Substitutions in a minibinder designed against GSK3B-interacting protein

The target was GSK3B-interacting protein: METDYNPMELSNMSGFEESSELNGFEGTEVKDMRLEAEAVVNDVLFAVKNMFVSKSLRCADDVAYINVETKERNRYCLELTEAGLRVVGHAFDQVEEHVQMPYHETVYSLLDTLSPAYREAFGNALLQRLEALKRDGQS

The starting binder was: SSAEEYIKRKKKEMIEKLKEIAKDEEFREQAEKMLEVLEQMNDEQFAQVIPWLGTYLEHMLKLLQ

Predicted starting complex, target first:
């Protein structure tokens, strides 16, 4: 439990305690990229093979990293900031200094670029879940 | 109950959005298949899919803009 906190996140966030005035609860405008990253993952999880917020790379109020494996079995590490999402690596938990990809405003736009069949795969994955749920999951 | 009213309202809203997507030639077949499956679901089953369907609808409607 020595690393129960993001190592002294207080020191990283000491410059803006404004979230206490915003009450830091759900329903307020929050610039916490960790929360945004979890929301991004939940938005598209069933349209990819695997996706999760990185626990190895430093996440903070202003930056989070998301690992994704597409249906094509390509792996990426994504960076999420105020500027949007971009690829920063081609393996889980990897930030490559030679990767210079543009930011996308939405995860949908980014996945469209990374996974050519994303549009159809996303809808088909959802359809499969709907049919499985209707049958009680004994497919 | 209020939970039952919420589910029925979401179902109506989401079905209407899905019908809008079905008007587009590129996505019509997929959307119509989803409508067919959703029509056969009871409210309990539908409640389980609300988050996933909501994400799909928001994604697809943005693509149609």
């Amino acid at each position: 439990m020595e690393t129960d906190y993001n190592p002294m996140e207080l020191s990283n966030m000491s410059g803006f305690e404004e979230s206490s005035e915003l009450n830091g609860f759900e329903g307020t405008e929050v610039k916490d990229m960790r929360l945004e990253a979890e929301a991004v993952v939940n938005d598209v999880l069933f349209a990819v093979k695997n996706m999760f917020v990185s626990k190895s790379l430093r996440c903070a109020d202003d930056v989070a990293y998301i690992n994704v494996e597409t249906k094509e079995r390509n792996r990426y590490c994504l960076e999420l900031t105020e500027a949007g999402l971009r690829v920063v690596g081609h393996a889980f938990d990897q930030v490559e200094e030679h990767v210079q990809m543009p930011y996308h405003e939405t995860v949908y736009s980014l996945l469209d670029t990374l996974s050519p069949a994303y549009r159809e795969a996303f809808g088909n994955a959802l359809l499969q879940r709907l049919e499985a749920l209707k049958r009680d999951g004994q497919s | 109950s209020s939970a039952e009213e919420y589910i029925k309202r979401k179902k109506k809203e989401m079905i209407e959005k899905l019908k809008e997507i079905a008007k587009d030639e590129e996505f019509r077949e997929q959307a119509e298949k989803m409508l067919e499956v959703l029509e056969q679901m009871n409210d309990e089953q539908f409640a389980q899919v609300i988050p996933w369907l909501g994400t799909y609808l928001e994604h697809m409607l943005k693509l149609l803009q």

All structures and outcomes described here were predicted by computation, and none was measured experimentally.

Following p.Gln40Met+p.Leu53Asn+p.Thr55Ser+p.Lys62Arg in the first trial, predicted binding was reduced. Binder Gln40, on helix 2, had hydrogen-bonded to target Lys134, while Leu53 and Thr55, on helix 3, had only grazed the target. The variant could not be placed reliably, leaving the cause unresolved, and the starting design remained the running best.

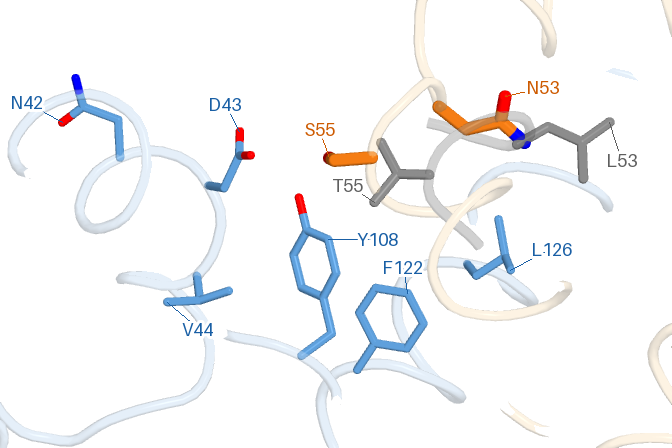
Binder p.Thr55Ser and p.Leu53Asn near target Tyr108, Phe122 and Leu126, with old side chains gray, new ones orange and target residues blue. Only one of the repeated predictions is pictured each time, with dashes for its possible hydrogen bonds; some don't hold up in repeat predictions, and the text doesn't count them.

Predicted binding with p.Gln30Asn+p.Lys33Val+p.Leu38Pro+p.His59Asp worsened, again without a reliable pose. All four original residues had touched the target, including Leu38 against target Leu130 and His59 against target Tyr108. Proline may have disrupted helix 2, although its effect was not isolated.

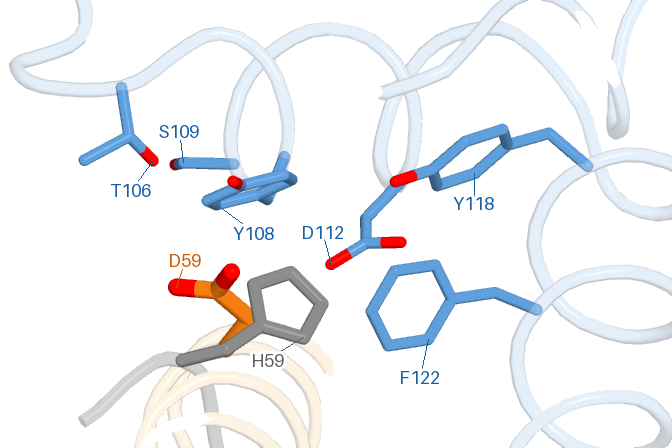
Binder p.His59Asp near target Tyr108, Asp112 and Tyr118.

In the third trial, p.Trp52Met+p.His59Gln improved predicted binding. On binder helix 3, Trp52 had rested against target Arg129 alone, whereas Met52 also reached target Phe46, Phe122, Ala125 and Leu126. Gln59 kept the contact with target Tyr108 and added a hydrogen bond to target Tyr118. Flexible methionine plausibly fitted this nonpolar patch better than a rigid ring, but either substitution could have contributed. Both were carried forward.

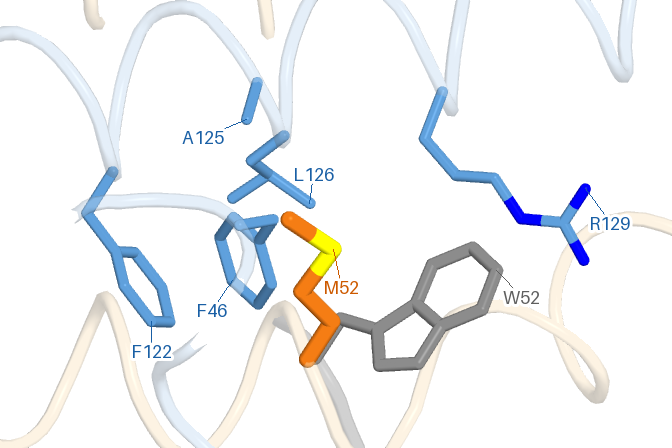
Binder p.Trp52Met near target Phe46, Phe122, Ala125, Leu126 and Arg129, with the old binder laid onto the new pose.

On evaluation, p.Gln40Ser+p.Gln45Leu+p.Leu53Ile+p.Tyr56Val appeared to hurt predicted binding severely. Binder Gln40 and Gln45 had hydrogen-bonded to target Lys134 and the backbone of target Leu133, and Tyr56 had covered target Phe122, Gly123 and Leu126. No dependable pose emerged. Valine was probably too small to replace the ring, though the polar losses may also have mattered.

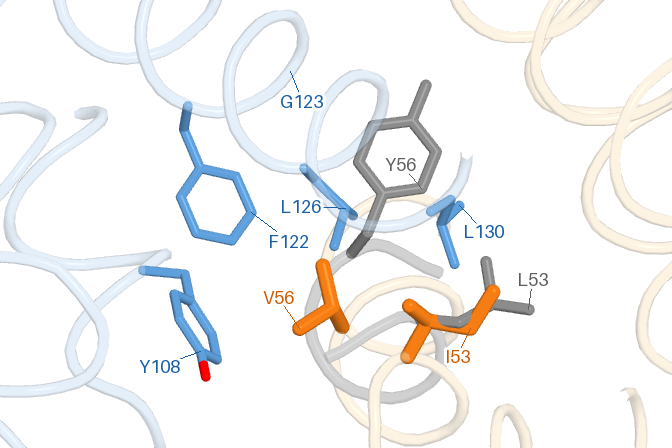
Binder p.Tyr56Val and p.Leu53Ile near target Phe122, Gly123 and Leu126.

Following p.Gln30Arg, predicted binding was enhanced. Like glutamine, the arginine on binder helix 2 lay against target Gly123 and hydrogen-bonded to target Asn124, but it also formed a salt bridge with target Glu120. That charge pairing probably explained the gain, which came despite binder Met52 losing contact with target Phe46 and Arg129. Arg30 joined the running best.

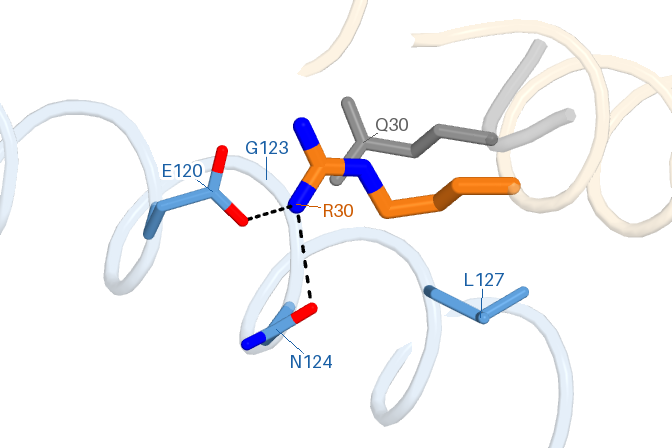
Binder p.Gln30Arg near target Glu120, Gly123 and Asn124.

Predicted binding with p.Phe27His+p.Val49Ile+p.Gln59Arg+p.Leu63Phe worsened greatly. Binder Ile49 touched more of the target than valine had, Arg59 formed a salt bridge with target Asp112, and Phe63 stayed against target Arg119. Meanwhile, binder Leu38 and Thr55 lost contact with target Leu130 and Phe122, respectively. These mixed changes did not readily explain so large a decline, and a new salt bridge was evidently no guarantee of improvement.

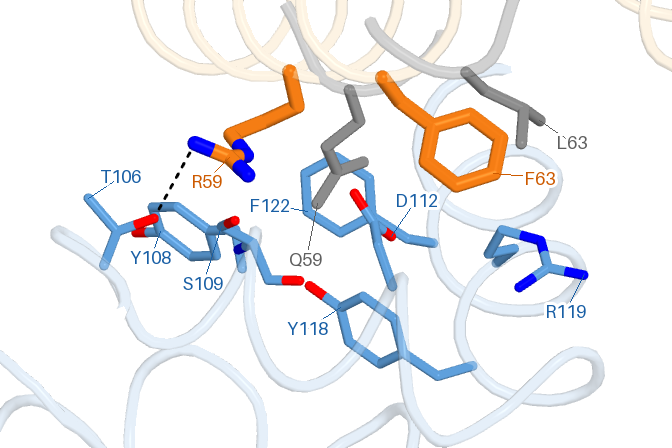
Binder p.Gln59Arg and p.Leu63Phe near target Tyr108, Asp112 and Arg119.

In the seventh trial, p.Leu38Ile+p.Gln40Leu+p.Gln48Arg+p.Met52Trp markedly weakened predicted binding. The restored binder Trp52 again met only target Arg129, giving up methionine's contacts with target Phe122, Ala125 and Leu126. Leu40 could not hydrogen-bond to target Lys134, and Arg48 scarcely reached target Leu133. The result fitted a preference for methionine at position 52 without establishing it.

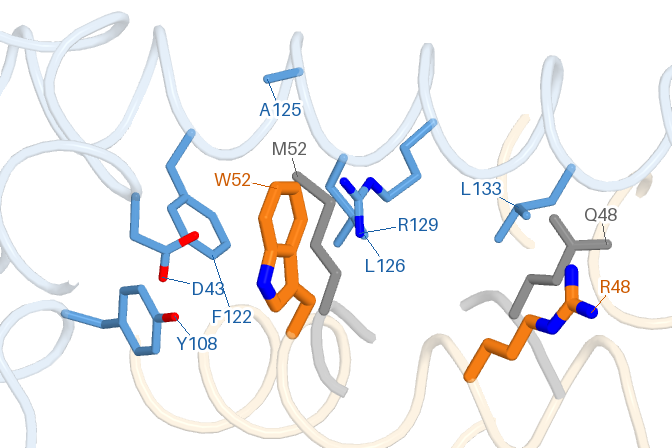
Binder p.Met52Trp and p.Gln48Arg near target Phe122, Leu126, Arg129 and Leu133.

Assessed alone, p.Arg30Tyr seemed to damage predicted binding badly, and no credible pose remained. Tyrosine lacked the charge that had paired with target Glu120. Uncharged glutamine had been tolerated here, however, so the bulky ring probably also fitted poorly against target Gly123 and Asn124.

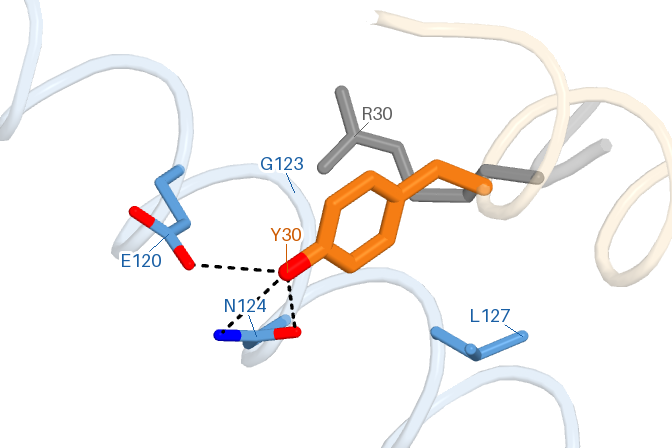
Binder p.Arg30Tyr near target Glu120, Gly123 and Asn124.

Following p.Glu44Thr+p.Val49His+p.Met52Ile+p.Leu63Gln, predicted binding was sharply reduced, and the binder could not be positioned with confidence. Its Val49, Met52 and Leu63 had contacted target Leu130, the Phe122 patch and Arg119, respectively. Polar histidine beside a leucine, or a shorter, branched residue at position 52, could each have spoiled the packing.

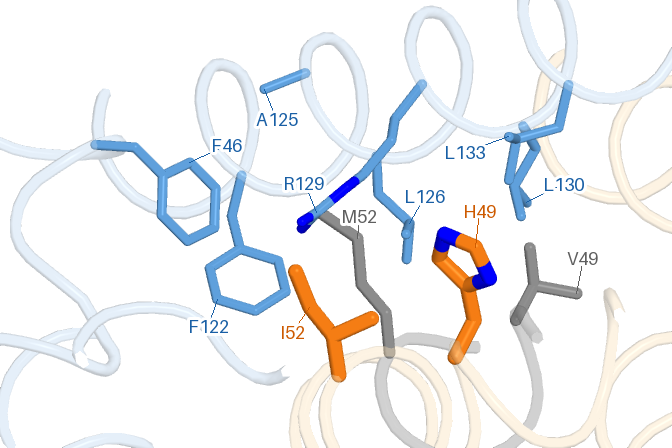
Binder p.Met52Ile and p.Val49His near target Phe122, Leu126 and Leu130.

Predicted binding with p.Met34Asn worsened. From binder helix 2, Met34 had spanned target Gly123, Leu126, Leu127 and Leu130, whereas asparagine retained only Leu130. A short, polar side chain was presumably a poor cover for this cluster of leucines.

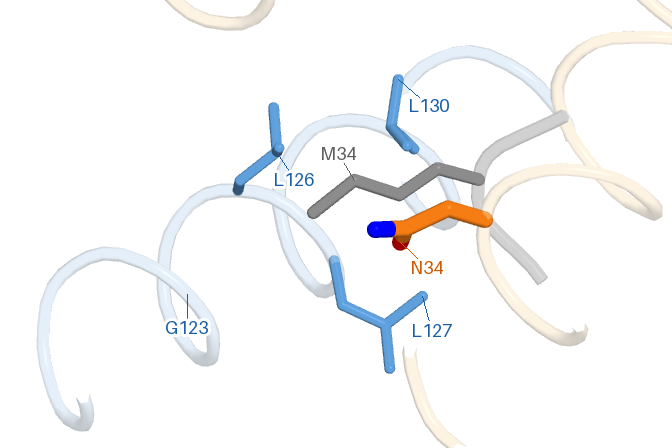
Binder p.Met34Asn near target Gly123, Leu126, Leu127 and Leu130.

In the eleventh trial, p.Glu36Asn+p.Met41Val+p.Gln48Glu+p.Thr55Ile improved predicted binding. Binder Ile55 kept threonine's contacts with target Tyr108 and Phe122 while offering those rings a more hydrophobic surface. Glu48 exchanged packing against target Leu133 for a backbone hydrogen bond with target Arg129, and Asn36 just brushed target Lys134. In the binder loop, Val41 gave up methionine's contacts with target Leu130 and Leu133. No single substitution could be credited, and all four entered the running best.

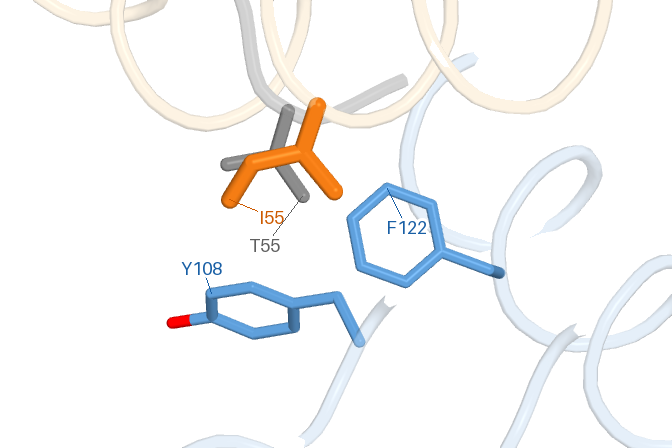
Binder p.Thr55Ile near target Tyr108 and Phe122.

When examined, p.Val37Leu+p.Val49Glu+p.Met52Leu+p.Ile55Leu appeared to impair predicted binding substantially. Binder Leu37 added contact with target Leu127, and Glu49 gained a salt bridge with target Arg129 but left target Leu130. Leu52 gained target Tyr108 while losing Ala125 and Leu126, and Leu55 lost target Phe122. The lost nonpolar packing may have outweighed the additions.

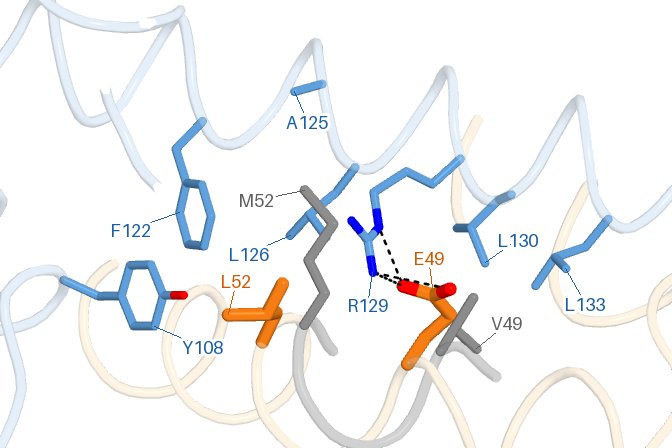
Binder p.Met52Leu and p.Val49Glu near target Phe122, Leu126, Arg129 and Leu130.

Following p.Pro51Asn, predicted binding was essentially unaltered. Neither residue at this position on binder helix 3 made lasting contact with the target, which probably explained the tolerance. The substitution was not retained.

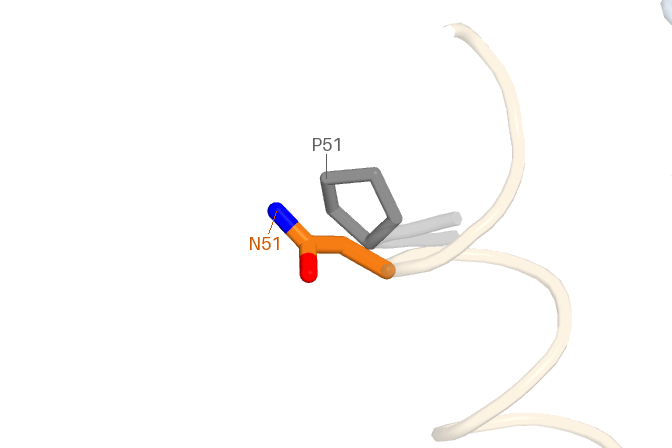
Binder p.Pro51Asn, with no target residue close enough to be drawn.

Predicted binding with p.Met34Ile+p.Glu44Leu worsened. Binder Ile34 kept target Leu126 and Leu130 but lost Leu127, and binder Glu48 and Val49 both lost contact with target Arg129. Position 44 made no stable contact before or after, so suspicion fell mainly on position 34.

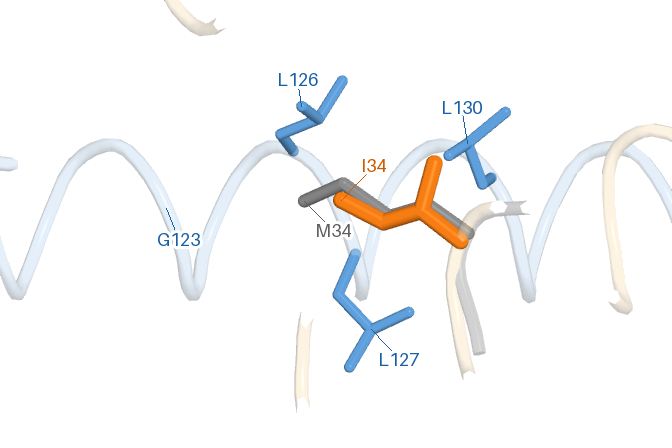
Binder p.Met34Ile near target Leu126, Leu127 and Leu130.

On its own, p.Met34Ile weakened predicted binding. This time the isoleucine held target Leu126 and Leu127 but missed Leu130, and a new salt bridge between binder Glu48 and target Arg129 did not compensate. Hydrophobicity thus seemed insufficient here, since the unbranched methionine had reached across leucines that isoleucine only partly covered.

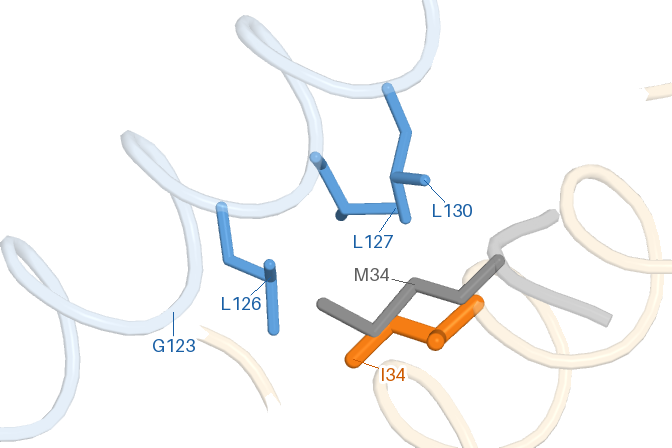
Binder p.Met34Ile near target Gly123, Leu126, Leu127 and Leu130.

On assessment, p.Met34Gly+p.Val49Ala seemed to hurt predicted binding severely, leaving no trustworthy pose. Both original binder side chains had packed against target Leu130 and its neighbours. Truncating them probably hollowed out the hydrophobic centre of the interface, and glycine may also have destabilised helix 2.

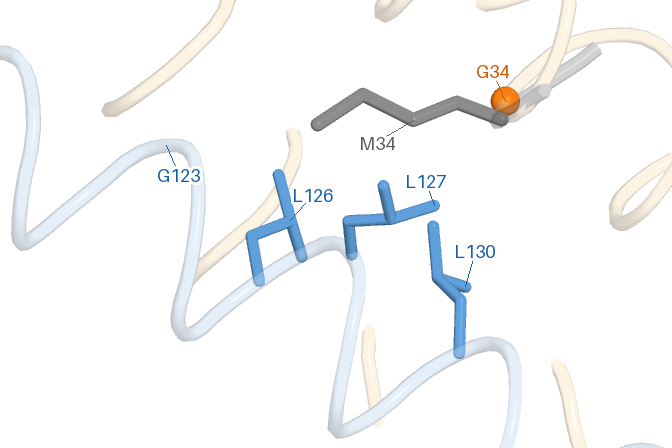
Binder p.Met34Gly near target Leu126, Leu127 and Leu130, with the variant laid onto the earlier design's pose.

Following p.Gln40Met, predicted binding was about the same. In the running best, binder Gln40 packed against target Lys134 without its earlier hydrogen bond, and methionine did likewise. An amide therefore seemed unnecessary in this setting, and the running best stood.

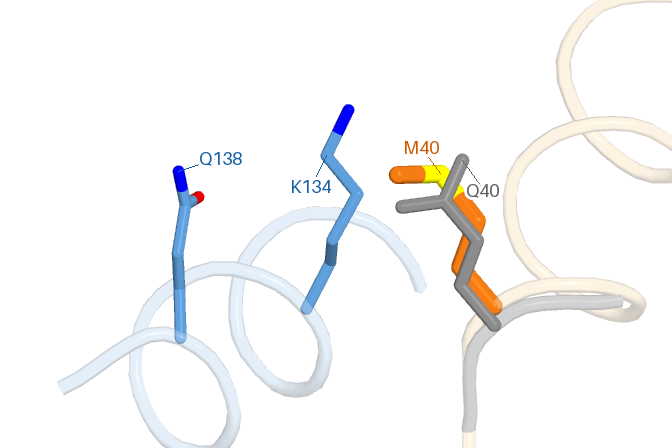
Binder p.Gln40Met near target Lys134 and Gln138.

Predicted binding with p.Pro51Asn+p.Glu58Tyr worsened greatly. The pose shifted, bringing binder Asn51 into faint contact with target Tyr5 and Leu10. Because p.Pro51Asn alone had been neutral, Tyr58 or the combination was implicated. Position 58 had no persistent target contact in either design, so the contacts offered no mechanism.

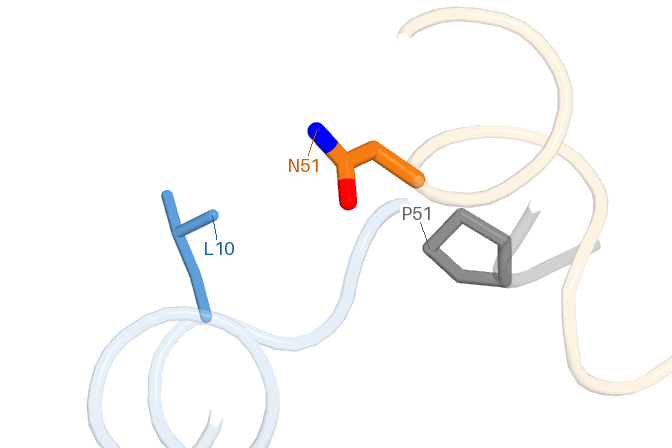
Binder p.Pro51Asn near target Leu10, with the old binder laid onto the new pose.

In the nineteenth trial, p.Val49Ile had no appreciable effect on predicted binding. Isoleucine kept valine's contacts with target Arg129, Leu130 and Leu133 and added Leu126, while binder Arg30 and Leu63 lost contact with target Leu127 and Arg119, respectively. These changes may have cancelled out, and Val49 was kept. The result also suggested that Ile49 alone had not caused the decline in the sixth trial.

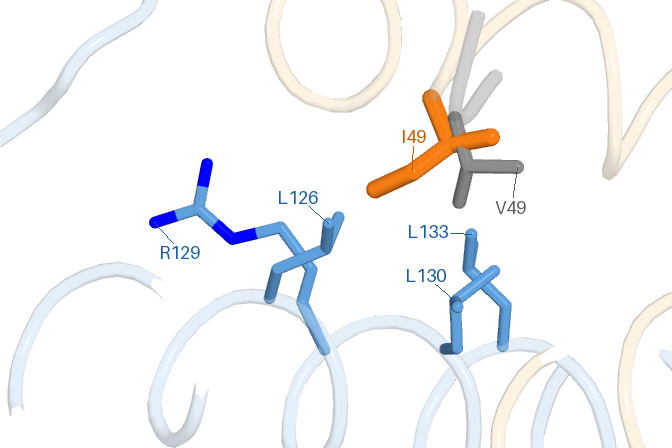
Binder p.Val49Ile near target Leu126, Arg129, Leu130 and Leu133.

The best design overall came from the eleventh trial and carried p.Gln30Arg+p.Glu36Asn+p.Met41Val+p.Gln48Glu+p.Trp52Met+p.Thr55Ile+p.His59Gln. It was predicted to bind far better than the starting design, with a confidently modelled interface. Its sequence was: SSAEEYIKRKKKEMIEKLKEIAKDEEFRERAEKMLNVLEQVNDEQFAEVIPMLGIYLEQMLKLLQ

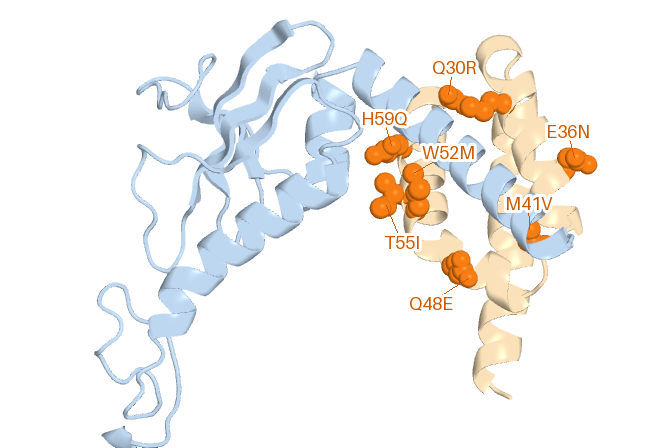
The final complex, with the target pale blue, the binder pale orange and side chains that differ from the start shown as orange spheres.

Taken together, the predictions favored hydrophobic coverage of the target helix running from Phe122 to Leu133, flanked by polar contacts. On binder helix 2, the clearest preferences were for long, flexible methionine at position 34, across target Leu126, Leu127 and Leu130, and for arginine at position 30, beside target Glu120 and Asn124. Binder Val37 also covered target Leu130, and position 40 accepted glutamine or methionine.

On binder helix 3, position 49 accommodated valine or isoleucine against target Leu130 and Leu133. The favored arrangement placed binder Met52, Ile55 and Tyr56 around target Phe122, with Gln45, Glu48 and Gln59 forming hydrogen bonds nearby and Leu63 against target Arg119, although none of these was varied alone. The predictions argued against short, polar or branched residues at position 34 and tyrosine at position 30. Less directly, they disfavored replacing Met52, making position 49 small or polar, introducing Tyr58, and trading hydrophobic packing for a salt bridge.